An antibody approaching this site on an NlpC/P60 domain-containing protein faced a mixed chemical problem. Helices and loops presented small nonpolar side chains and exposed backbone among flexible, charged residues, so a binder had to fit closely while compensating the polar groups it took out of water. All structures and binding effects described here were computed, not measured.

Target sequence: MTDNTGAAVARAAEALVGVPFRLHGRDPRIGLDCIGLVAAALRGAGRKVDPPAGYGLRNRDPADPDAIARRCALLPARGPVRGGDILMVRPGPAQMHLLVCAGPDRFIHAHAGLRRVVAMPGPMPWPILRQWRPAEKD

Starting antibody Fv: VH: EVQLVQSGAEVKKPGSSVKVSCKASGGTFRFFKISWVRQAPGQGLEWMGAITVVDGTTNYAQKFQGRVTITADESTSTAYMELSSLRSEDTAVYYCARIELGDQAFMYWGQGTLVTVSS VL: NFMLTQPHSVSESPGKTVTISCTRSSGSIDNRYVQWYQQRPGSAPTTVIYEDNKRPSGVPDRFSGSIDSSSNSASLTISGLKTEDEADYYCQSYDARSQAYIFGGGTKLTVL

Predicted complex (target, then binder):
Amino acid sequence: MTDNTGAAVARAAEALVGVPFRLHGRDPRIGLDCIGLVAAALRGAGRKVDPPAGYGLRNRDPADPDAIARRCALLPARGPVRGGDILMVRPGPAQMHLLVCAGPDRFIHAHAGLRRVVAMPGPMPWPILRQWRPAEKD
Amino acid sequence: EVQLVQSGAEVKKPGSSVKVSCKASGGTFRFFKISWVRQAPGQGLEWMGAITVVDGTTNYAQKFQGRVTITADESTSTAYMELSSLRSEDTAVYYCARIELGDQAFMYWGQGTLVTVSS
Amino acid sequence: NFMLTQPHSVSESPGKTVTISCTRSSGSIDNRYVQWYQQRPGSAPTTVIYEDNKRPSGVPDRFSGSIDSSSNSASLTISGLKTEDEADYYCQSYDARSQAYIFGGGTKLTVL
């Protein structure tokens, strides 16, 4: 009936708006980066999450993001974005970011320049490199 | 410092309703998920329901669906639980608890409110 | 919803180690984090373990949590048992399908 997993992830991400940005931050009480935001949203939806320590989207030798997503029970998704989807986007030539979709036109991400987690309205202004959807396991 | 302070004890008759308040201080109330848990005398903890303050979404235990209403008022940083059609088996201590951002643990608990239902 | 089953009571002497079990009835214990709460008489519960095995600030390291996938259970272990540890202990997990928080029935720990 209702997509409870995606809706739960979207609500958890929305609750994180305003949390301070902190590079390598994983604790929403102190601060989050983009990886920390995704982990906190998944945990807030009742999911276990154990992302690799020190993983970065700007490394010269990048890890396989699809393998990491599979370990977090995130499935590849296609078609229209919906609440609970996780996006990897390219905001600049050598940049990659992760964000959580709160809905088809609302995106939550950790903003280094504004020093906090923010909500950004659609449409998505950046190329989408990956789109994942939380698995409906339980 | 995070605190949850609940309203005082109540004595109610069967068939009536009770509304317990839970005032939060510390942190940003909008980001809280507030849960209500009761404990009848000599019994264990029983989850009743929760509210996600930012969007007002509520989830209720099946046992209480239709009798419990949980609300939140951001202007006063206060959550409320109302239980209707009271029976003697609803005599319990009622706790509010805060679920931490990014997790499912009840990290902060109110002091509890005793509700006694007697004829 | 699934159920979490705990022994009704356990007892052990000061200085010894006690383990309190929490068995999940359906679905895997590994699917969701398990929390443990301590409740002393007349007091609200307090968290002693969250996310299976993590301790909040101020909780002594003699409290530990673990998961046993083969028995589909979680355990709270208290070593160096002190008289102040005498309390009721509850495990808790989350059922994502019903979006409900599930508590175990509670275990009374007596320190003799």

Numbering ran sequentially along each chain. Antibody residues are marked heavy or light, and all others belong to the target. Each step was compared with the incumbent, the best design up to that point.

The first step paired heavy p.Thr57Asp with light p.Arg32Lys and was predicted to impair binding severely. Heavy Thr57 had rested against Arg11, while light Arg32, in CDR-L1, had hydrogen-bonded to the Gly46 backbone and formed a salt bridge with Asp138. The variant could not be placed reliably on the target. Lysine kept the charge but may have missed arginine's ability to engage several partners, although either substitution could have been responsible.

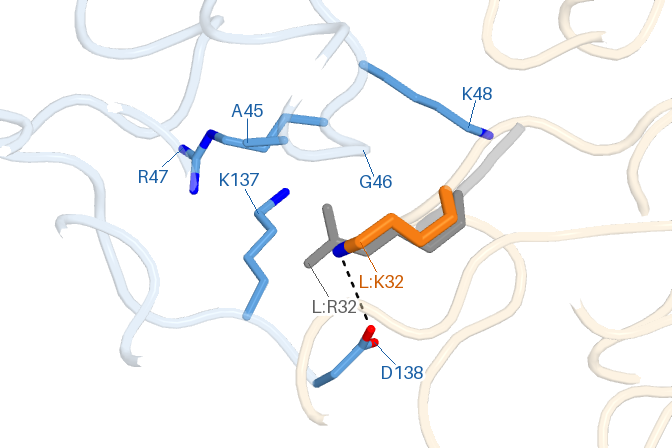
Light p.Arg32Lys near Gly46, Arg47 and Asp138, with the old side chain gray, the new one orange and target residues blue. Only one of the repeated predictions is pictured each time, with dashes for its possible hydrogen bonds; the text follows the consensus of the predictions, so the two can differ.

With light p.Gln99Val, in CDR-L3, the antibody was predicted to bind much more weakly. The glutamine had only grazed Asn4, Ala8 and Arg11, and no dependable model of the new complex emerged. Such slight contacts did not explain the loss.

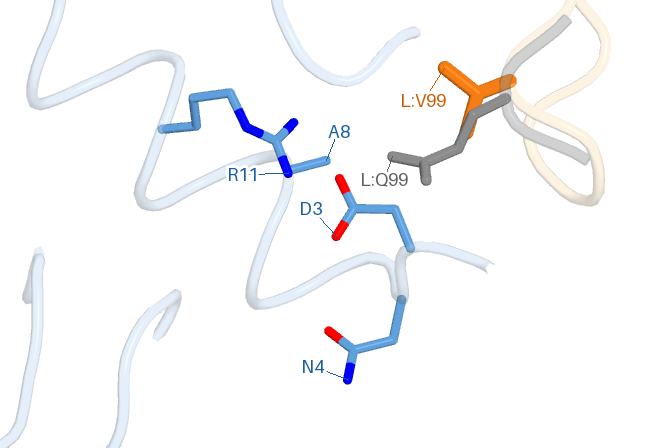
Light p.Gln99Val beside Asn4, Ala8 and Arg11.

Heavy p.Val54Met together with heavy p.Leu101Ile was predicted to impair binding. Heavy Val54, in CDR-H2, had lain against Glu14 and Ala15, and heavy Leu101, in CDR-H3, against Ala15, Leu16 and Pro28. The new contacts were uncertain. Both replacements remained nonpolar, suggesting that shape mattered around Ala15, but their effects could not be separated.

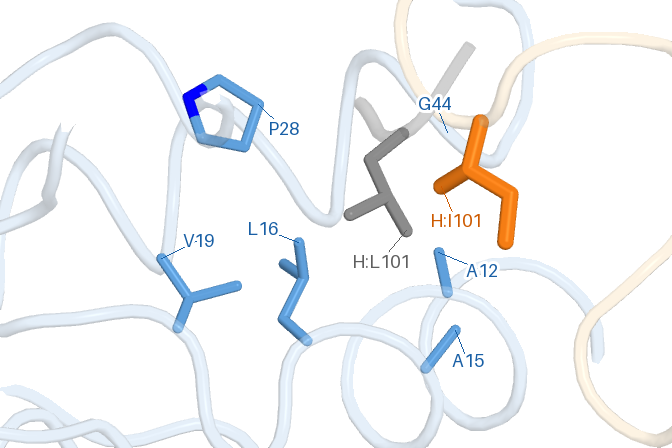
Heavy p.Leu101Ile among Ala15, Leu16 and Pro28.

Heavy p.Leu101Lys, tried alone, was predicted to weaken binding greatly. The variant had no trustworthy bound arrangement. It probably brought a charge into the nonpolar patch that leucine had covered, where shedding water would cost energy with no acidic partner to repay it.

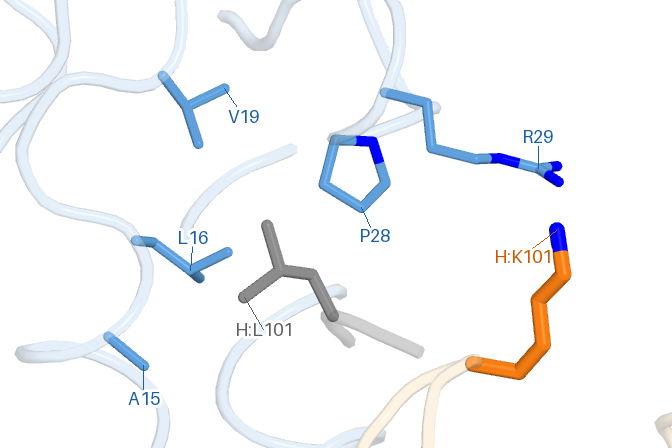
Heavy p.Leu101Lys overlaid on the earlier design's pose, near Ala15, Leu16 and Pro28.

The next variant, light p.Tyr33Lys, was predicted to bind far more weakly. This CDR-L1 tyrosine had leaned on Arg43 and Lys48 and hydrogen-bonded to the Val49 backbone. Although its own contacts could not be established, lysine presumably gave up the ring's broad surface and added positive charge beside two basic residues.

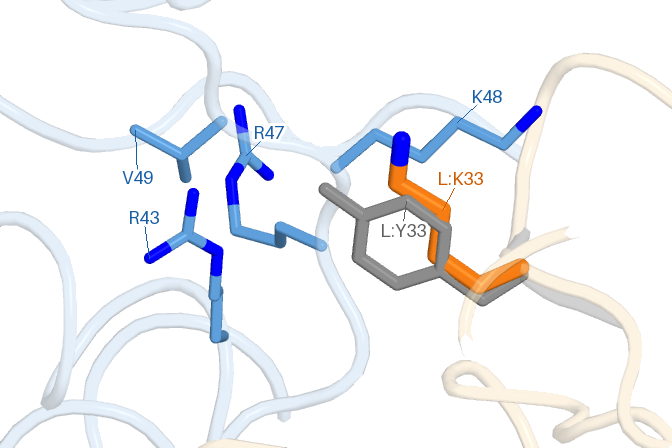
Light p.Tyr33Lys overlaid on the earlier design's pose, with Arg43, Lys48 and Val49.

In CDR-H1, heavy p.Phe31Tyr was predicted to impair binding. Phenylalanine had covered Ala15, Val17 and Gly18, where a target helix gave way to a loop. The variant's placement was unresolved, but the rigid ring may have held the added hydroxyl where it found no partner.

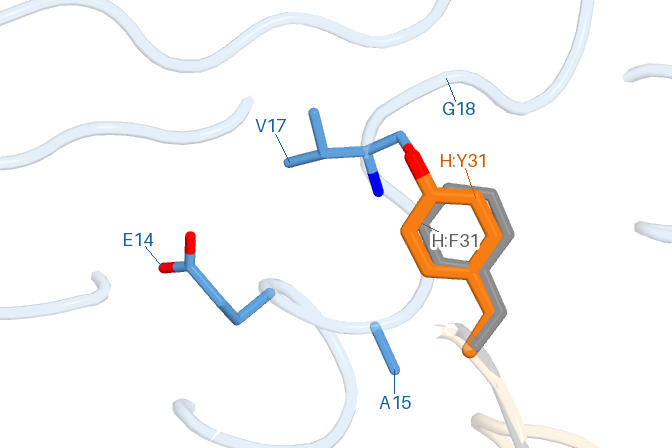
Heavy p.Phe31Tyr overlaid on the earlier design's pose, beside Ala15, Val17 and Gly18.

At the same position, heavy p.Phe31Arg was predicted to improve binding, and this variant replaced the starting design as incumbent. Ring packing was exchanged for hydrogen bonds to the backbone of Ala15 and Val17 and contact with Val19. Given the tyrosine result, polarity alone seemed insufficient. Arginine's flexible reach and multiple donors probably let it satisfy carbonyl groups that neither ring could.

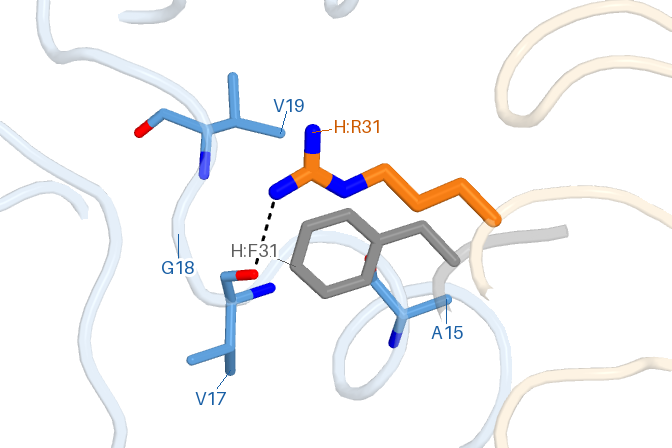
Heavy p.Phe31Arg with Ala15, Val17, Gly18 and Val19.

Combining light p.Asn31His with light p.Glu51Tyr left predicted binding essentially unchanged, and neither was kept. Histidine settled against Asp138, which the asparagine had only brushed in the incumbent. In CDR-L2, tyrosine replaced the glutamate's salt bridge to Arg43 with packing, and heavy Gln104 also gained contact with that arginine. The added surface may have offset the lost ion pair.

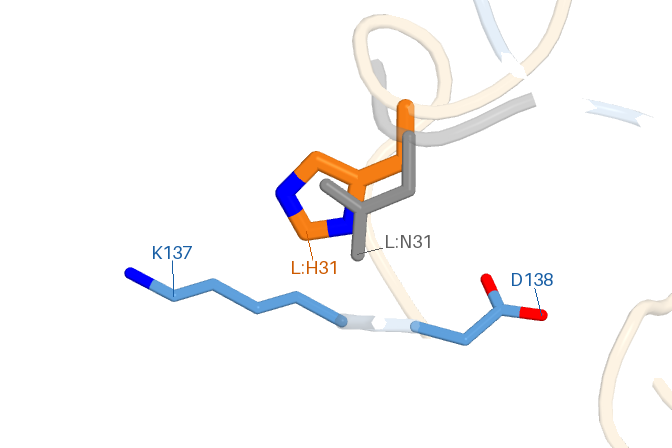
Light p.Asn31His next to Lys137 and Asp138.

A variant carrying heavy p.Arg30Lys and light p.Gln99Arg was predicted to bind about as tightly as the incumbent, which stayed. Heavy Lys30 hydrogen-bonded to the Val17 backbone, where arginine had made only glancing contact. Light Arg99 went beyond glutamine's packing on Asp3, forming a salt bridge with it and hydrogen bonds to the backbone of Asp3 and Asn4. Heavy Thr57 also gained a hydrogen bond to Arg11. These polar interactions perhaps did little more than replace those with water.

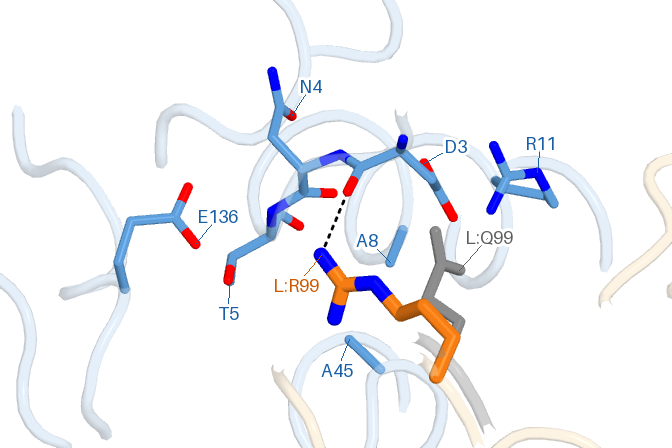
Light p.Gln99Arg near Asp3, Asn4 and Arg11.

Heavy p.Arg30Lys, now paired with light p.Arg97Met, made no appreciable difference to predicted binding, and the pair was set aside. This time the lysine merely skimmed Ala15, casting doubt on its earlier hydrogen bond. Light Arg97, in CDR-L3, had touched Thr2 and Asp138 and bonded to Thr2 through its own backbone, whereas methionine scarcely reached Asn4 and Asp138. Those contacts with the target's chain ends appeared dispensable.

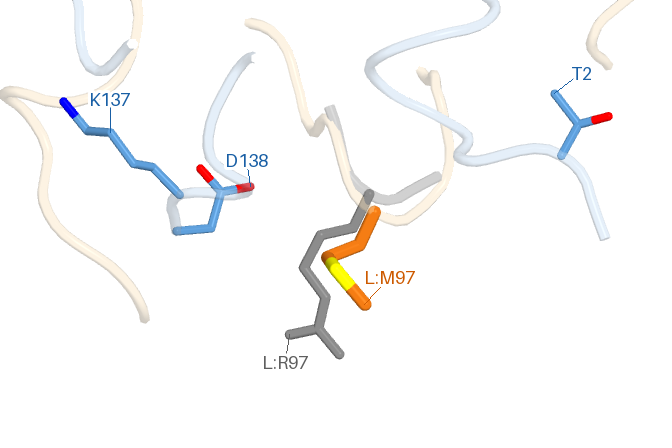
Light p.Arg97Met with Thr2, Lys137 and Asp138.

Light p.Arg32Trp was predicted to impair binding severely. In the incumbent, the arginine had lain against Gly46 and hydrogen-bonded to the backbone of Gly46 and Lys137. No reliable complex was obtained with tryptophan, whose bulky, neutral ring and single donor probably could not span those partners. Unlike the first step, this one isolated the position's importance.

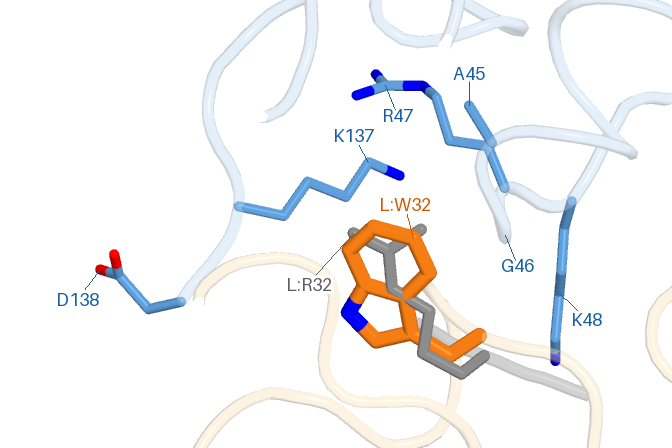
Light p.Arg32Trp beside Gly46, Lys137 and Asp138.

With heavy p.Asp55Glu and heavy p.Gly102Asp, the antibody was predicted to bind more tightly, and both substitutions were carried forward. In CDR-H2, heavy Glu55 met Ala15, whereas the aspartate had met Arg11. In CDR-H3, heavy Asp102 preserved glycine's backbone hydrogen bond to Arg43 and added packing against Pro28 and Ala40. Elsewhere, heavy Lys33 gained a hydrogen bond to the Gly44 backbone, and heavy Glu100 lost a salt bridge with Arg29. Filling space with an acidic group in basic surroundings plausibly helped, but neither substitution was tested alone.

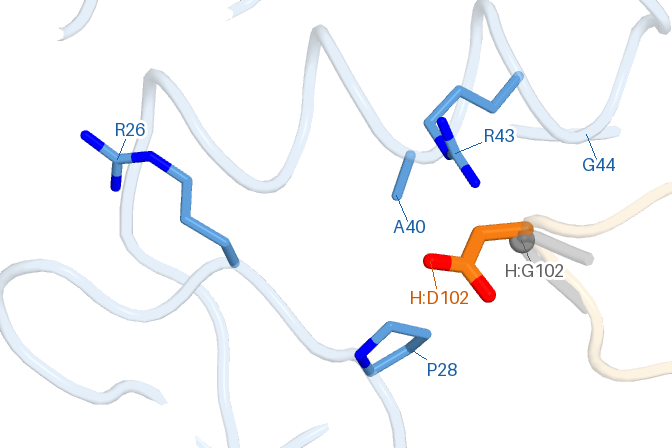
Heavy p.Gly102Asp among Pro28, Ala40 and Arg43.

Two further CDR-H3 substitutions, heavy p.Asp103Met and heavy p.Met107Gln, were predicted to improve binding and joined the incumbent. Heavy residue 103 only grazed Arg43 before and after, and heavy Gln107 brushed Arg29 where methionine had made no consistent contact. The clearer changes lay nearby: heavy Asp102 gained a salt bridge with Arg43, and heavy Gln104 took over from heavy Lys33 in bonding to the Gly44 backbone. The pair may therefore have acted indirectly, by adjusting the loop.

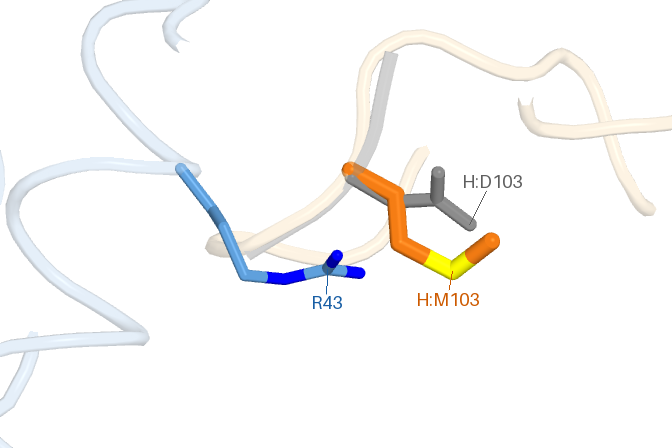
Heavy p.Asp103Met next to Arg43.

Introducing heavy p.Asp102Lys with heavy p.Gln107Tyr gave a variant predicted to bind much more weakly. Its bound geometry could not be determined. Charge reversal would have turned the aspartate's attraction to Arg43 into repulsion, a likely cause, although the larger ring near Arg29 could also have contributed.

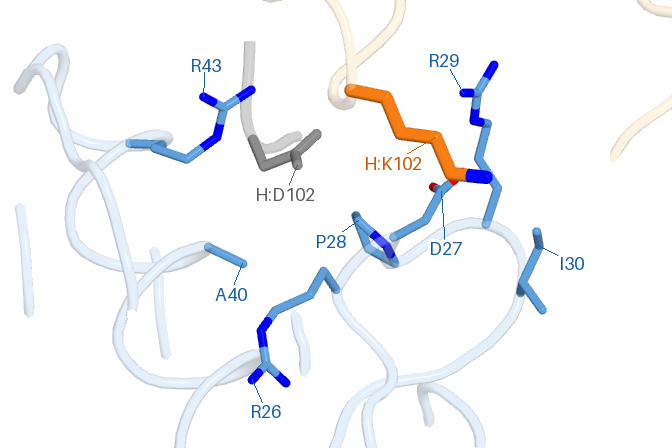
Heavy p.Asp102Lys overlaid on the earlier design's pose, near Pro28, Ala40 and Arg43.

The incumbent thus remained the best design overall and was predicted to bind far more tightly than the start, with a confidently modelled interface. Its heavy chain carried p.Phe31Arg, p.Asp55Glu, p.Gly102Asp, p.Asp103Met and p.Met107Gln, and its light chain was unchanged.

Final sequence: VH: EVQLVQSGAEVKKPGSSVKVSCKASGGTFRRFKISWVRQAPGQGLEWMGAITVVEGTTNYAQKFQGRVTITADESTSTAYMELSSLRSEDTAVYYCARIELDMQAFQYWGQGTLVTVSS VL: NFMLTQPHSVSESPGKTVTISCTRSSGSIDNRYVQWYQQRPGSAPTTVIYEDNKRPSGVPDRFSGSIDSSSNSASLTISGLKTEDEADYYCQSYDARSQAYIFGGGTKLTVL

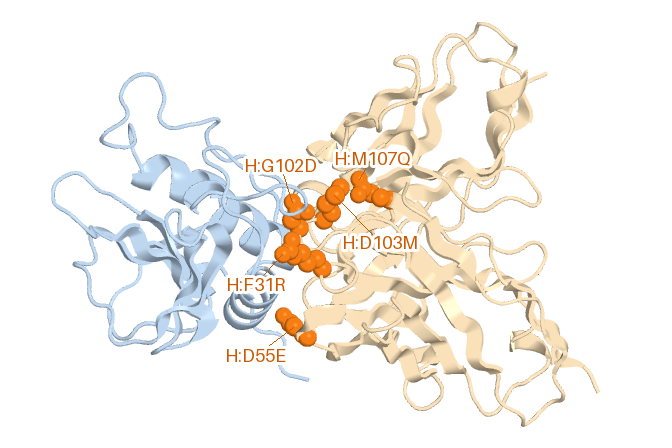
The whole final complex, with the target pale blue, the antibody pale orange and side chains differing from the start as orange spheres.

Overall, the predictions favored a fitted nonpolar patch bordered by backbone hydrogen bonds and complementary charges. Heavy Val54 and heavy Leu101 supplied aliphatic packing around Ala15 and Leu16. Arginines at heavy 31 and light 32 reached exposed backbone near Gly18 and Gly46, respectively, aided by the amide of heavy Gln104 at Gly44, while light Tyr33 offered a ring to Lys48 and a hydrogen bond to Val49. Acidic heavy Asp102 and light Glu51 paired with Arg43, and light Asp52 with Lys48. The predictions disfavored lysine at heavy 101, light 33 and probably heavy 102, as well as tyrosine at heavy 31, tryptophan at light 32 and valine at light 99. Extra contacts with the target's chain ends brought no evident predicted gain.